A binder at this site had to cover exposed aromatic rings while also accommodating the amides, hydroxyls and charged groups around them. The greasy patches called for nonpolar cover, and any polar group buried along with them would need a partner to replace water. The target was a DUF4329 domain-containing protein from Enterobacteriaceae, and the binder was a 63-residue minibinder. All structures and outcomes here come from computational prediction of the interface, not from measurement.

Target sequence: TPTLFDPGQGRYITQDPTGLAGGLNPYVYALNPVSWTDPLGLEQFLFSNADEAGLFAIKMCNADSIENNLEYGGLICKKDENYFYTGPLKGNLAGVNPYKAACPDDSKRVGVYHTHGYFSDTEGNKVLKGNDAYDSLHFSPQDKSSADFFAKGEKEYSSYLGTPESTYLKYNPKTQKVSEMK

Starting binder: DLEEKLKDYDLYLNTRDGKTTEVEFDDIKDQIDQYVENDEGDVMLFLENDKGNYDYFVIAKRR

In the starting model, binder strand residues V36, M44, F46, F57 and I59 lay against a surface formed by target N97, Y99, Q142, S146, F149 and F150. Polar contacts reached target N92, K100 and Q142, among others. Each candidate was made from the incumbent, the best design up to that point, and compared with it. All replacements were in the binder.

The first candidate carried I59L, at a strand position where isoleucine rested against target F149. Predicted binding after I59L deteriorated sharply, and the starting design remained the incumbent. The candidate could not be placed on the target with confidence. Leucine is as large as isoleucine but branches farther from the backbone, so the fit against the ring or the strand preference of a β-branched residue may have mattered.

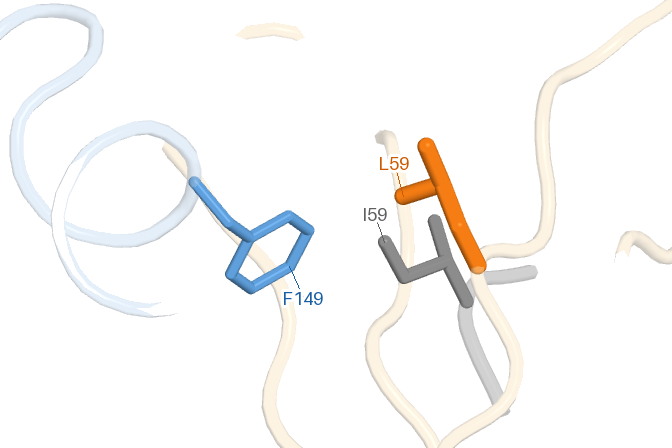
I59L is shown beside target F149, with the old side chain gray, the new one orange and target residues blue. Here and below, any dashes link polar atoms that lie close in one sampled model; only those that persist from model to model count as bonds in the text.

The next candidate combined D17I and F46L. Binder D17, in a loop, only grazed target P141, while F46 sat on a strand against target N97, Y99 and F150. Introducing the pair greatly lowered predicted affinity, and it was dropped. No reliable complex emerged. Losing a ring from the aromatic cluster was a plausible cost, but the effects of the two replacements could not be separated.

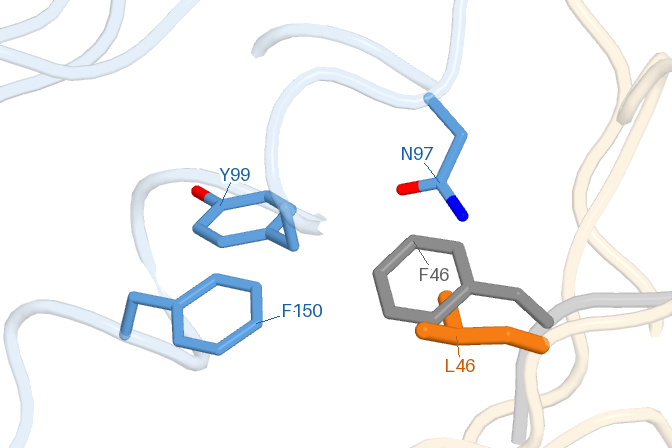
F46L is shown with target N97, Y99 and F150.

D17A changed that loop aspartate alone, at its faint contact with target P141. Predicted affinity worsened greatly, and the incumbent stayed. Again the model gave no dependable arrangement. So slight a contact did not explain the loss; the aspartate may have supported the binder's own turn, as aspartates often do. This also meant that F46L was not needed to account for the previous result.

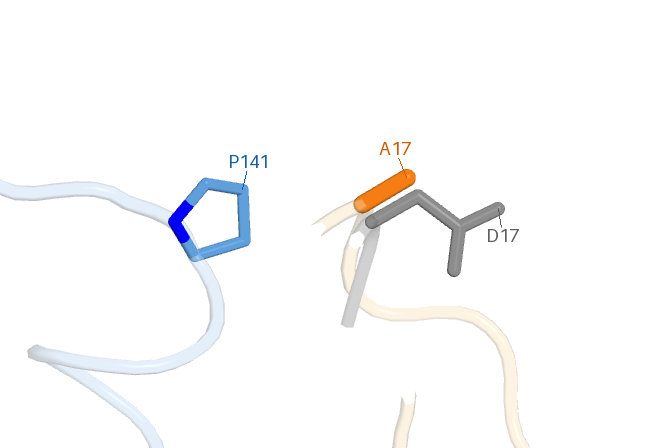
D17A is shown near target P141.

G18F put an aromatic ring on the neighboring strand position, where glycine hardly reached target P141. Modelled binding deteriorated severely, and the replacement was discarded. The candidate's position on the target was uncertain. Glycine permits backbone angles that other residues resist, so phenylalanine may have strained the exit from the turn or simply lacked room.

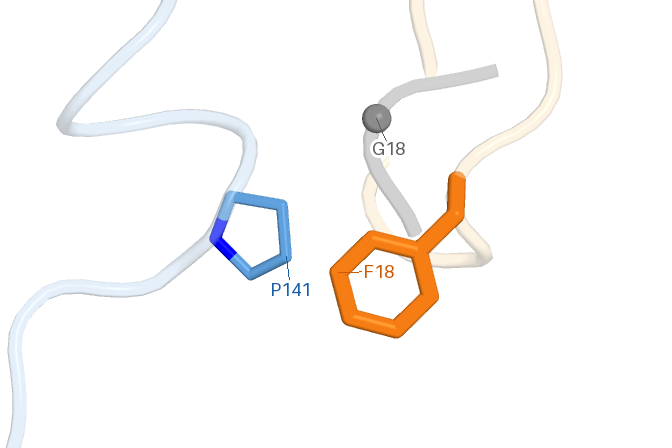
G18F is shown near target P141, with the variant laid onto the earlier design's pose.

T15D placed a carboxylate on the binder's first strand, where threonine had only brushed target Q142. Introducing it greatly raised predicted affinity, and this candidate became the incumbent. D15 itself still made little contact with Q142, but elsewhere binder V36 now reached target Y99. The local contacts did not explain a gain this large, which may have come from a change in how the binder was seated.

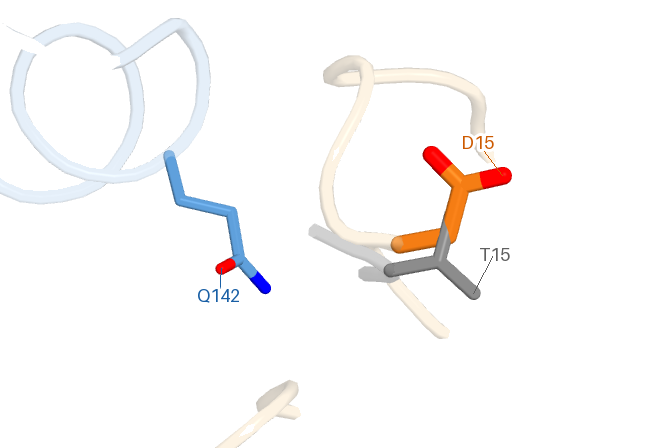
T15D is shown near target Q142.

Q34Y and N53E were tried together. Binder Q34, on a strand, hydrogen-bonded to target N97 and the backbone of Y99 and leaned on K100; loop residue N53 hydrogen-bonded to target N92 and touched A94. Predicted affinity was maintained, and the incumbent was unchanged. Y34 lay against target Y99 and K100, and E53 against N92 and A94, but their predecessors' hydrogen bonds were gone, as was the contact of binder V36 with Y99. Ring packing may have offset those losses.

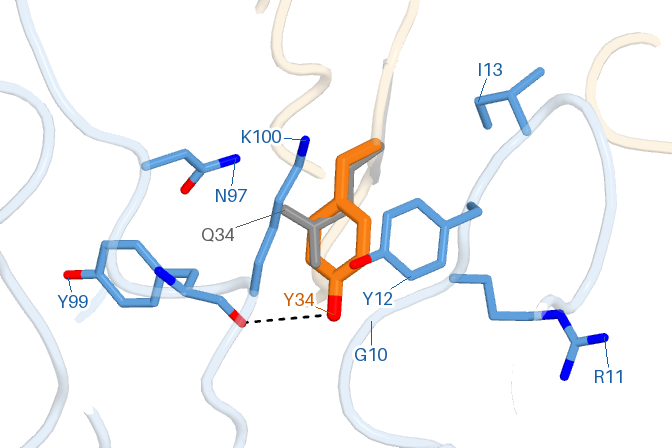
Q34Y is shown with target N97, Y99, K100 and G10 through I13, with the old binder laid onto the new pose.

Another candidate paired Q34N with E37Y. Binder Q34 had its contacts with target N97, Y99 and K100, and E37, on the same strand, hydrogen-bonded through its backbone to target R109. Predicted binding improved, and both replacements joined T15D in the incumbent. The shorter N34 kept only the hydrogen bond to N97, Y37 preserved the backbone bond to R109, and binder D33 gained packing against target K100. A shorter amide may have let the strand settle, or tyrosine may have favored strand geometry, but neither replacement was tested alone.

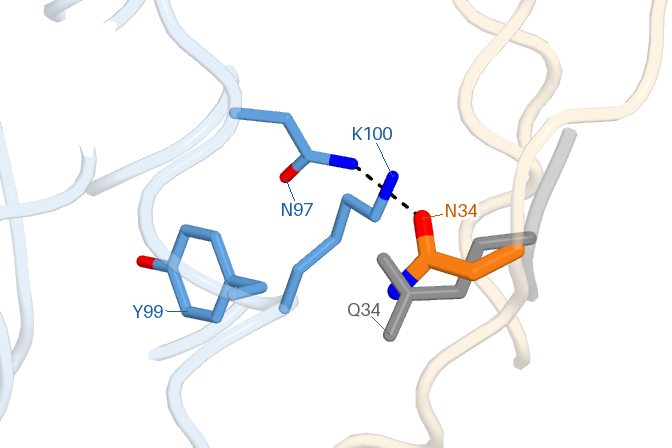
Q34N is shown with target N97, Y99 and K100.

N53E was then tested alone, replacing the loop amide that bonded to target N92 and touched A94. Introducing it kept predicted affinity about level, and it was not adopted. E53 made only glancing contact with N92. The lost hydrogen bond was apparently worth little, perhaps because water could satisfy both groups at this edge of the interface.

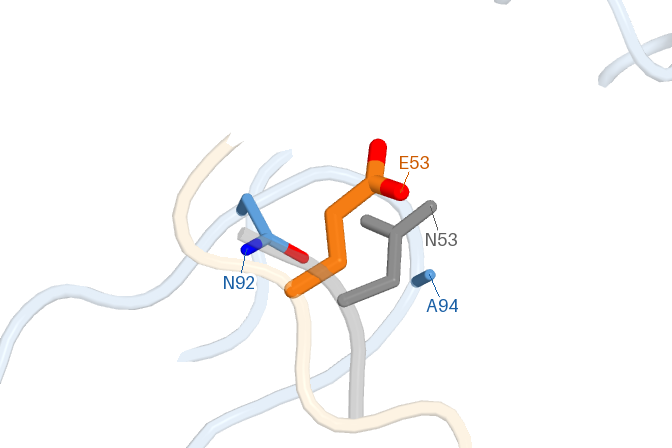
N53E is shown with target N92 and A94.

D33N and V36F came as a pair on one strand. Binder D33 lay against target K100 and formed a salt bridge with it, while V36 nestled against target Y99 and F150. Predicted affinity worsened markedly, so the incumbent stood. N33 hydrogen-bonded to K100, and F36 touched Y99, K100 and F150. However, binder N34 lost its bond to target N97, and binder D39 lost contact with target E154. The larger ring may have displaced the strand, although this candidate could not distinguish that from the loss of charge.

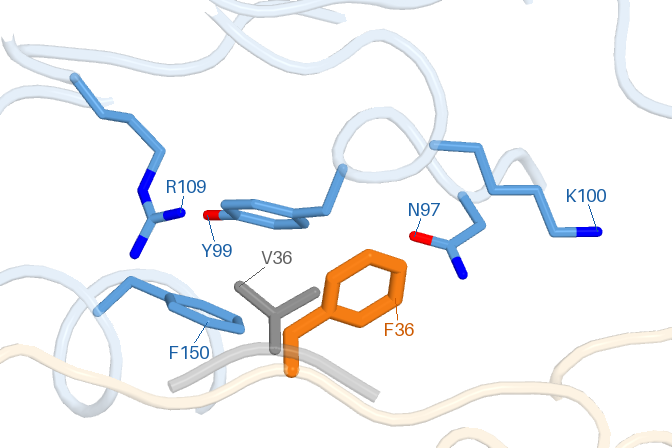
V36F is shown among target N97, Y99, K100, R109 and F150.

V36F by itself enlarged the valine lying against target Y99 and F150, leaving D33 intact. Modelled binding deteriorated steeply, and the replacement was set aside. This time no trustworthy complex was obtained. The ring was sufficient to cause a large loss, probably because the space beside the target's aromatics suited only a compact side chain.

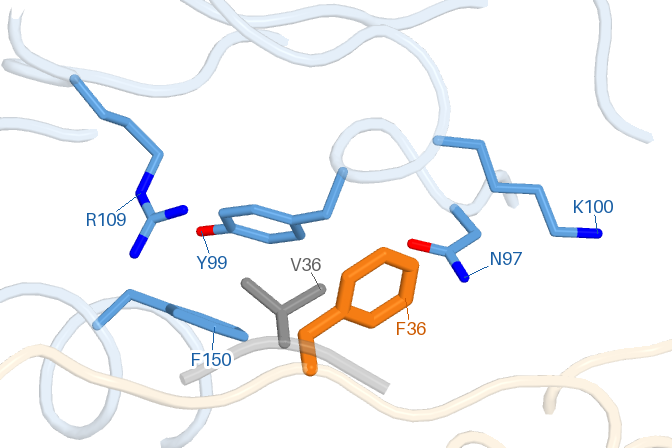
The single replacement V36F is shown with target Y99, F150 and nearby N97, K100 and R109.

G52N added a side chain to a binder loop glycine whose backbone hydrogen-bonded to target N92. Introducing it left predicted affinity about the same, and the incumbent kept its glycine. N52 scarcely met N92, while binder D15 gained a backbone hydrogen bond to target Q142. The changes may have balanced, and asparagine can often adopt the turn conformations that glycine does.

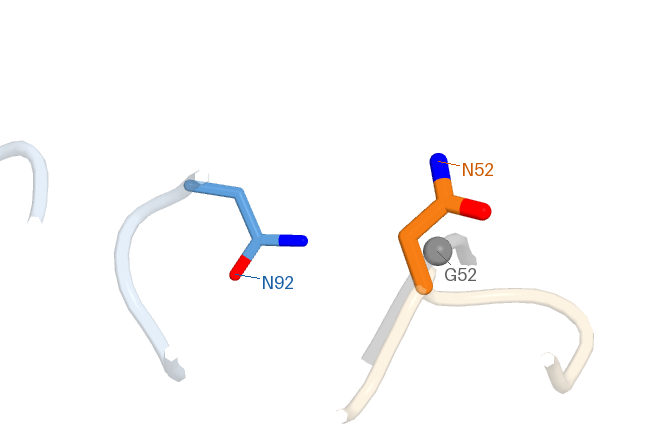
G52N is shown near target N92.

D33E and D55E each lengthened an acidic side chain by one methylene. Binder D33 was paired with target K100, and loop residue D55 bonded through its backbone to target Q142. Predicted affinity was maintained, and neither replacement was carried forward. Both interactions survived, and binder N34 gained a hydrogen bond to the backbone of target Y99. The flexible lysine could presumably follow a longer acid, and a backbone bond need not depend on side-chain length.

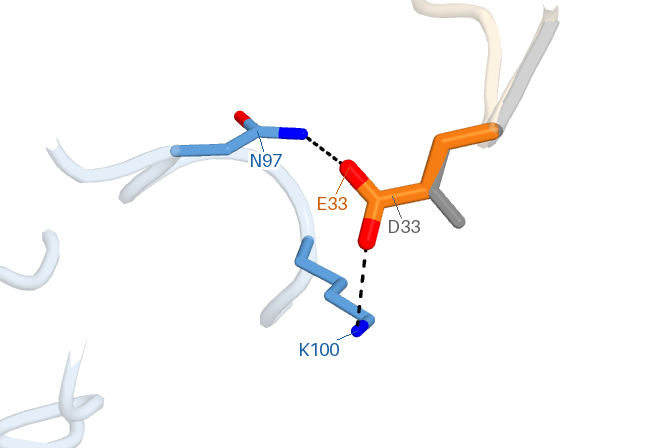
D33E is shown with target N97 and K100, with the old binder laid onto the new pose.

D33N alone removed the charge from the binder's salt bridge to target K100 while keeping nearly the same shape. Predicted binding remained comparable, and the incumbent held. N33 still rested on K100, and binder N34 again picked up the bond to the backbone of target Y99. The salt bridge therefore seemed dispensable, which pointed to V36F as the main cause of the earlier pair's loss.

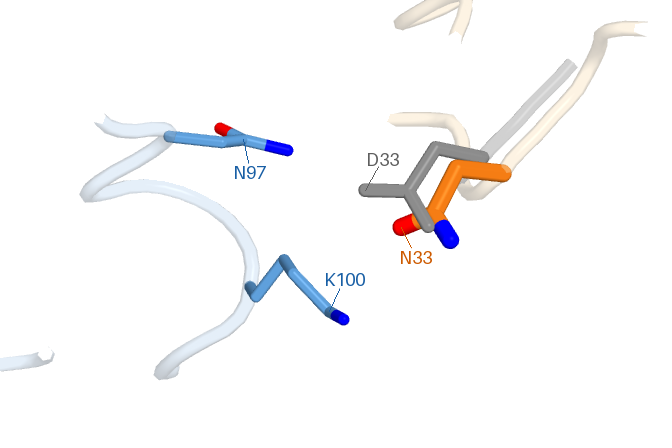
D33N is shown with target N97 and K100.

D33W put a bulky indole in place of the same aspartate beside target K100. Introducing it lowered predicted affinity drastically, and it was rejected. The model could not settle on a bound position. Since neutral asparagine had been tolerated, the ring's bulk or hydrophobicity was a likelier cause than the missing charge.

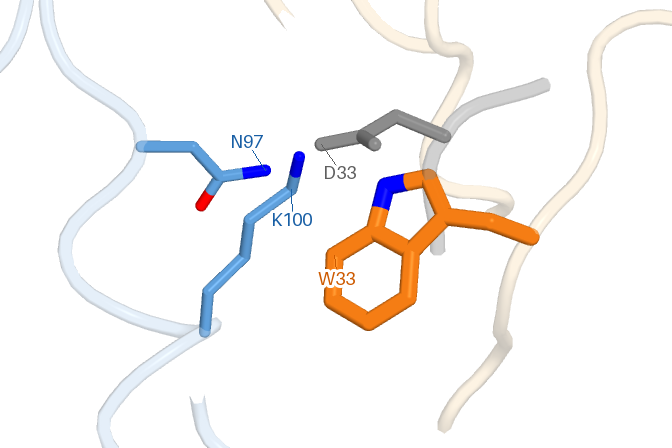
D33W is shown with target N97 and K100.

N14R and Y56W enlarged a strand residue and a loop residue of the binder, each of which only skimmed target Q142 in the incumbent. Predicted affinity worsened greatly, and both were left behind. No credible placement was found. Either could have crowded the region around Q142 or disturbed the binder's fold, and the result did not say which.

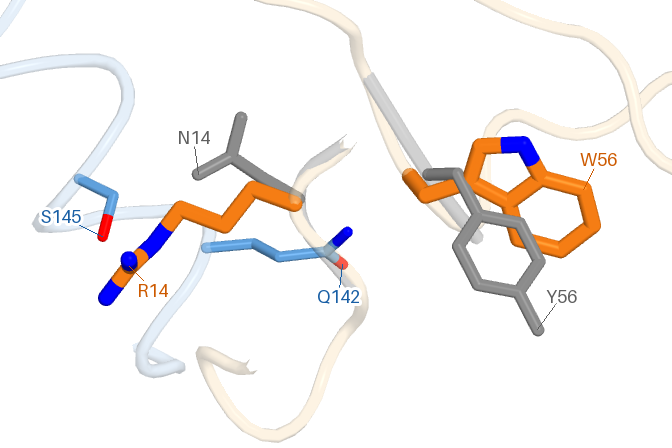
N14R and Y56W are shown near target Q142 and S145, with the variant laid onto the earlier design's pose.

D33Y was combined with D55E, changing the binder's salt-bridge partner for target K100 and the residue whose backbone bonded to target Q142. Predicted binding deteriorated sharply, leaving the incumbent in place. The complex was too uncertain for its contacts to be read. D55E had been tolerated alongside D33E, so suspicion fell on the tyrosine, consistent with the response to tryptophan at that position.

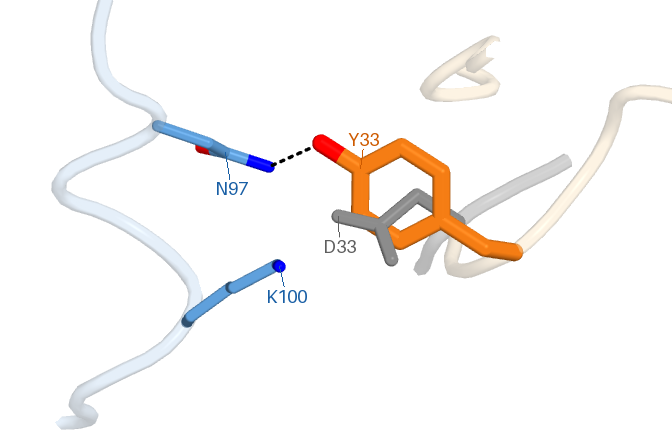
D33Y is shown with target N97 and K100.

N14L exchanged the strand asparagine, in marginal contact with target Q142, for a nonpolar residue of similar size. Introducing it raised predicted affinity, and this candidate became the incumbent. L14 packed against target Q142 and S145 and bonded to Q142 through its backbone, while binder R16 gained a backbone-to-backbone hydrogen bond with Q142. Leucine probably covered the carbon atoms of these polar residues and helped hold the binder's backbone close to the target helix.

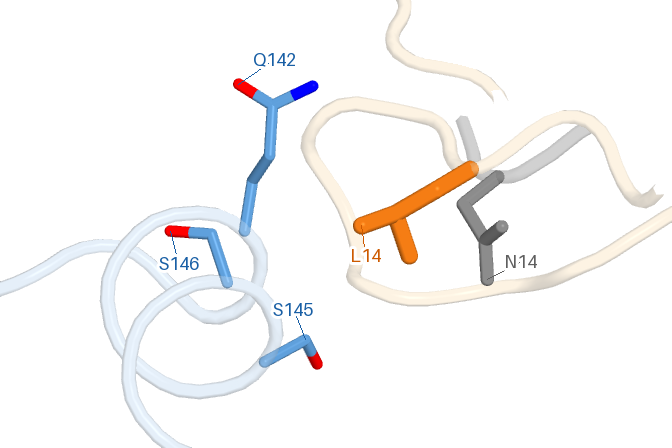
N14L is shown with target Q142, S145 and S146.

That candidate was the best overall, carrying N14L, T15D, Q34N and E37Y. Its modelled interface was confident, and its predicted binding was far better than that of the starting design.

Final binder: DLEEKLKDYDLYLLDRDGKTTEVEFDDIKDQIDNYVYNDEGDVMLFLENDKGNYDYFVIAKRR

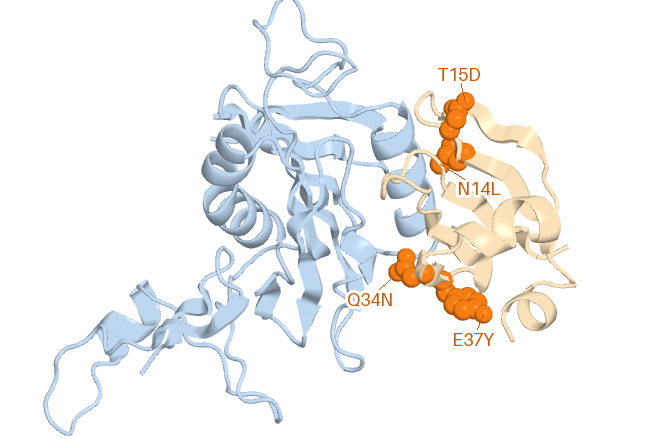
The whole final complex is shown with the target pale blue, the binder pale orange and the side chains that differ from the start as orange spheres.

Taken together, the predictions favored a closely fitted nonpolar face over target Y99, F149 and F150. Compact valine suited binder position 36, and isoleucine suited 59 far better than leucine. Binder M44, F46 and F57 completed that face, though their individual contributions were not isolated. Near target Q142 and S145, the models favored leucine at binder position 14 and aspartate at 15, with backbone hydrogen bonds securing the edge. Asparagine at 34, bonded to target N97, and tyrosine at 37 were favored as a pair.

Beside target K100, the predictions accepted a small or medium polar residue at binder position 33, whether acidic or neutral, and the binder loop facing target N92 tolerated polar replacements at 52 and 53. They argued against aromatic rings at binder positions 18, 33 and 36, against the N14R and Y56W combination, and against exchanging D17 for a nonpolar residue, however little it appeared to touch the target.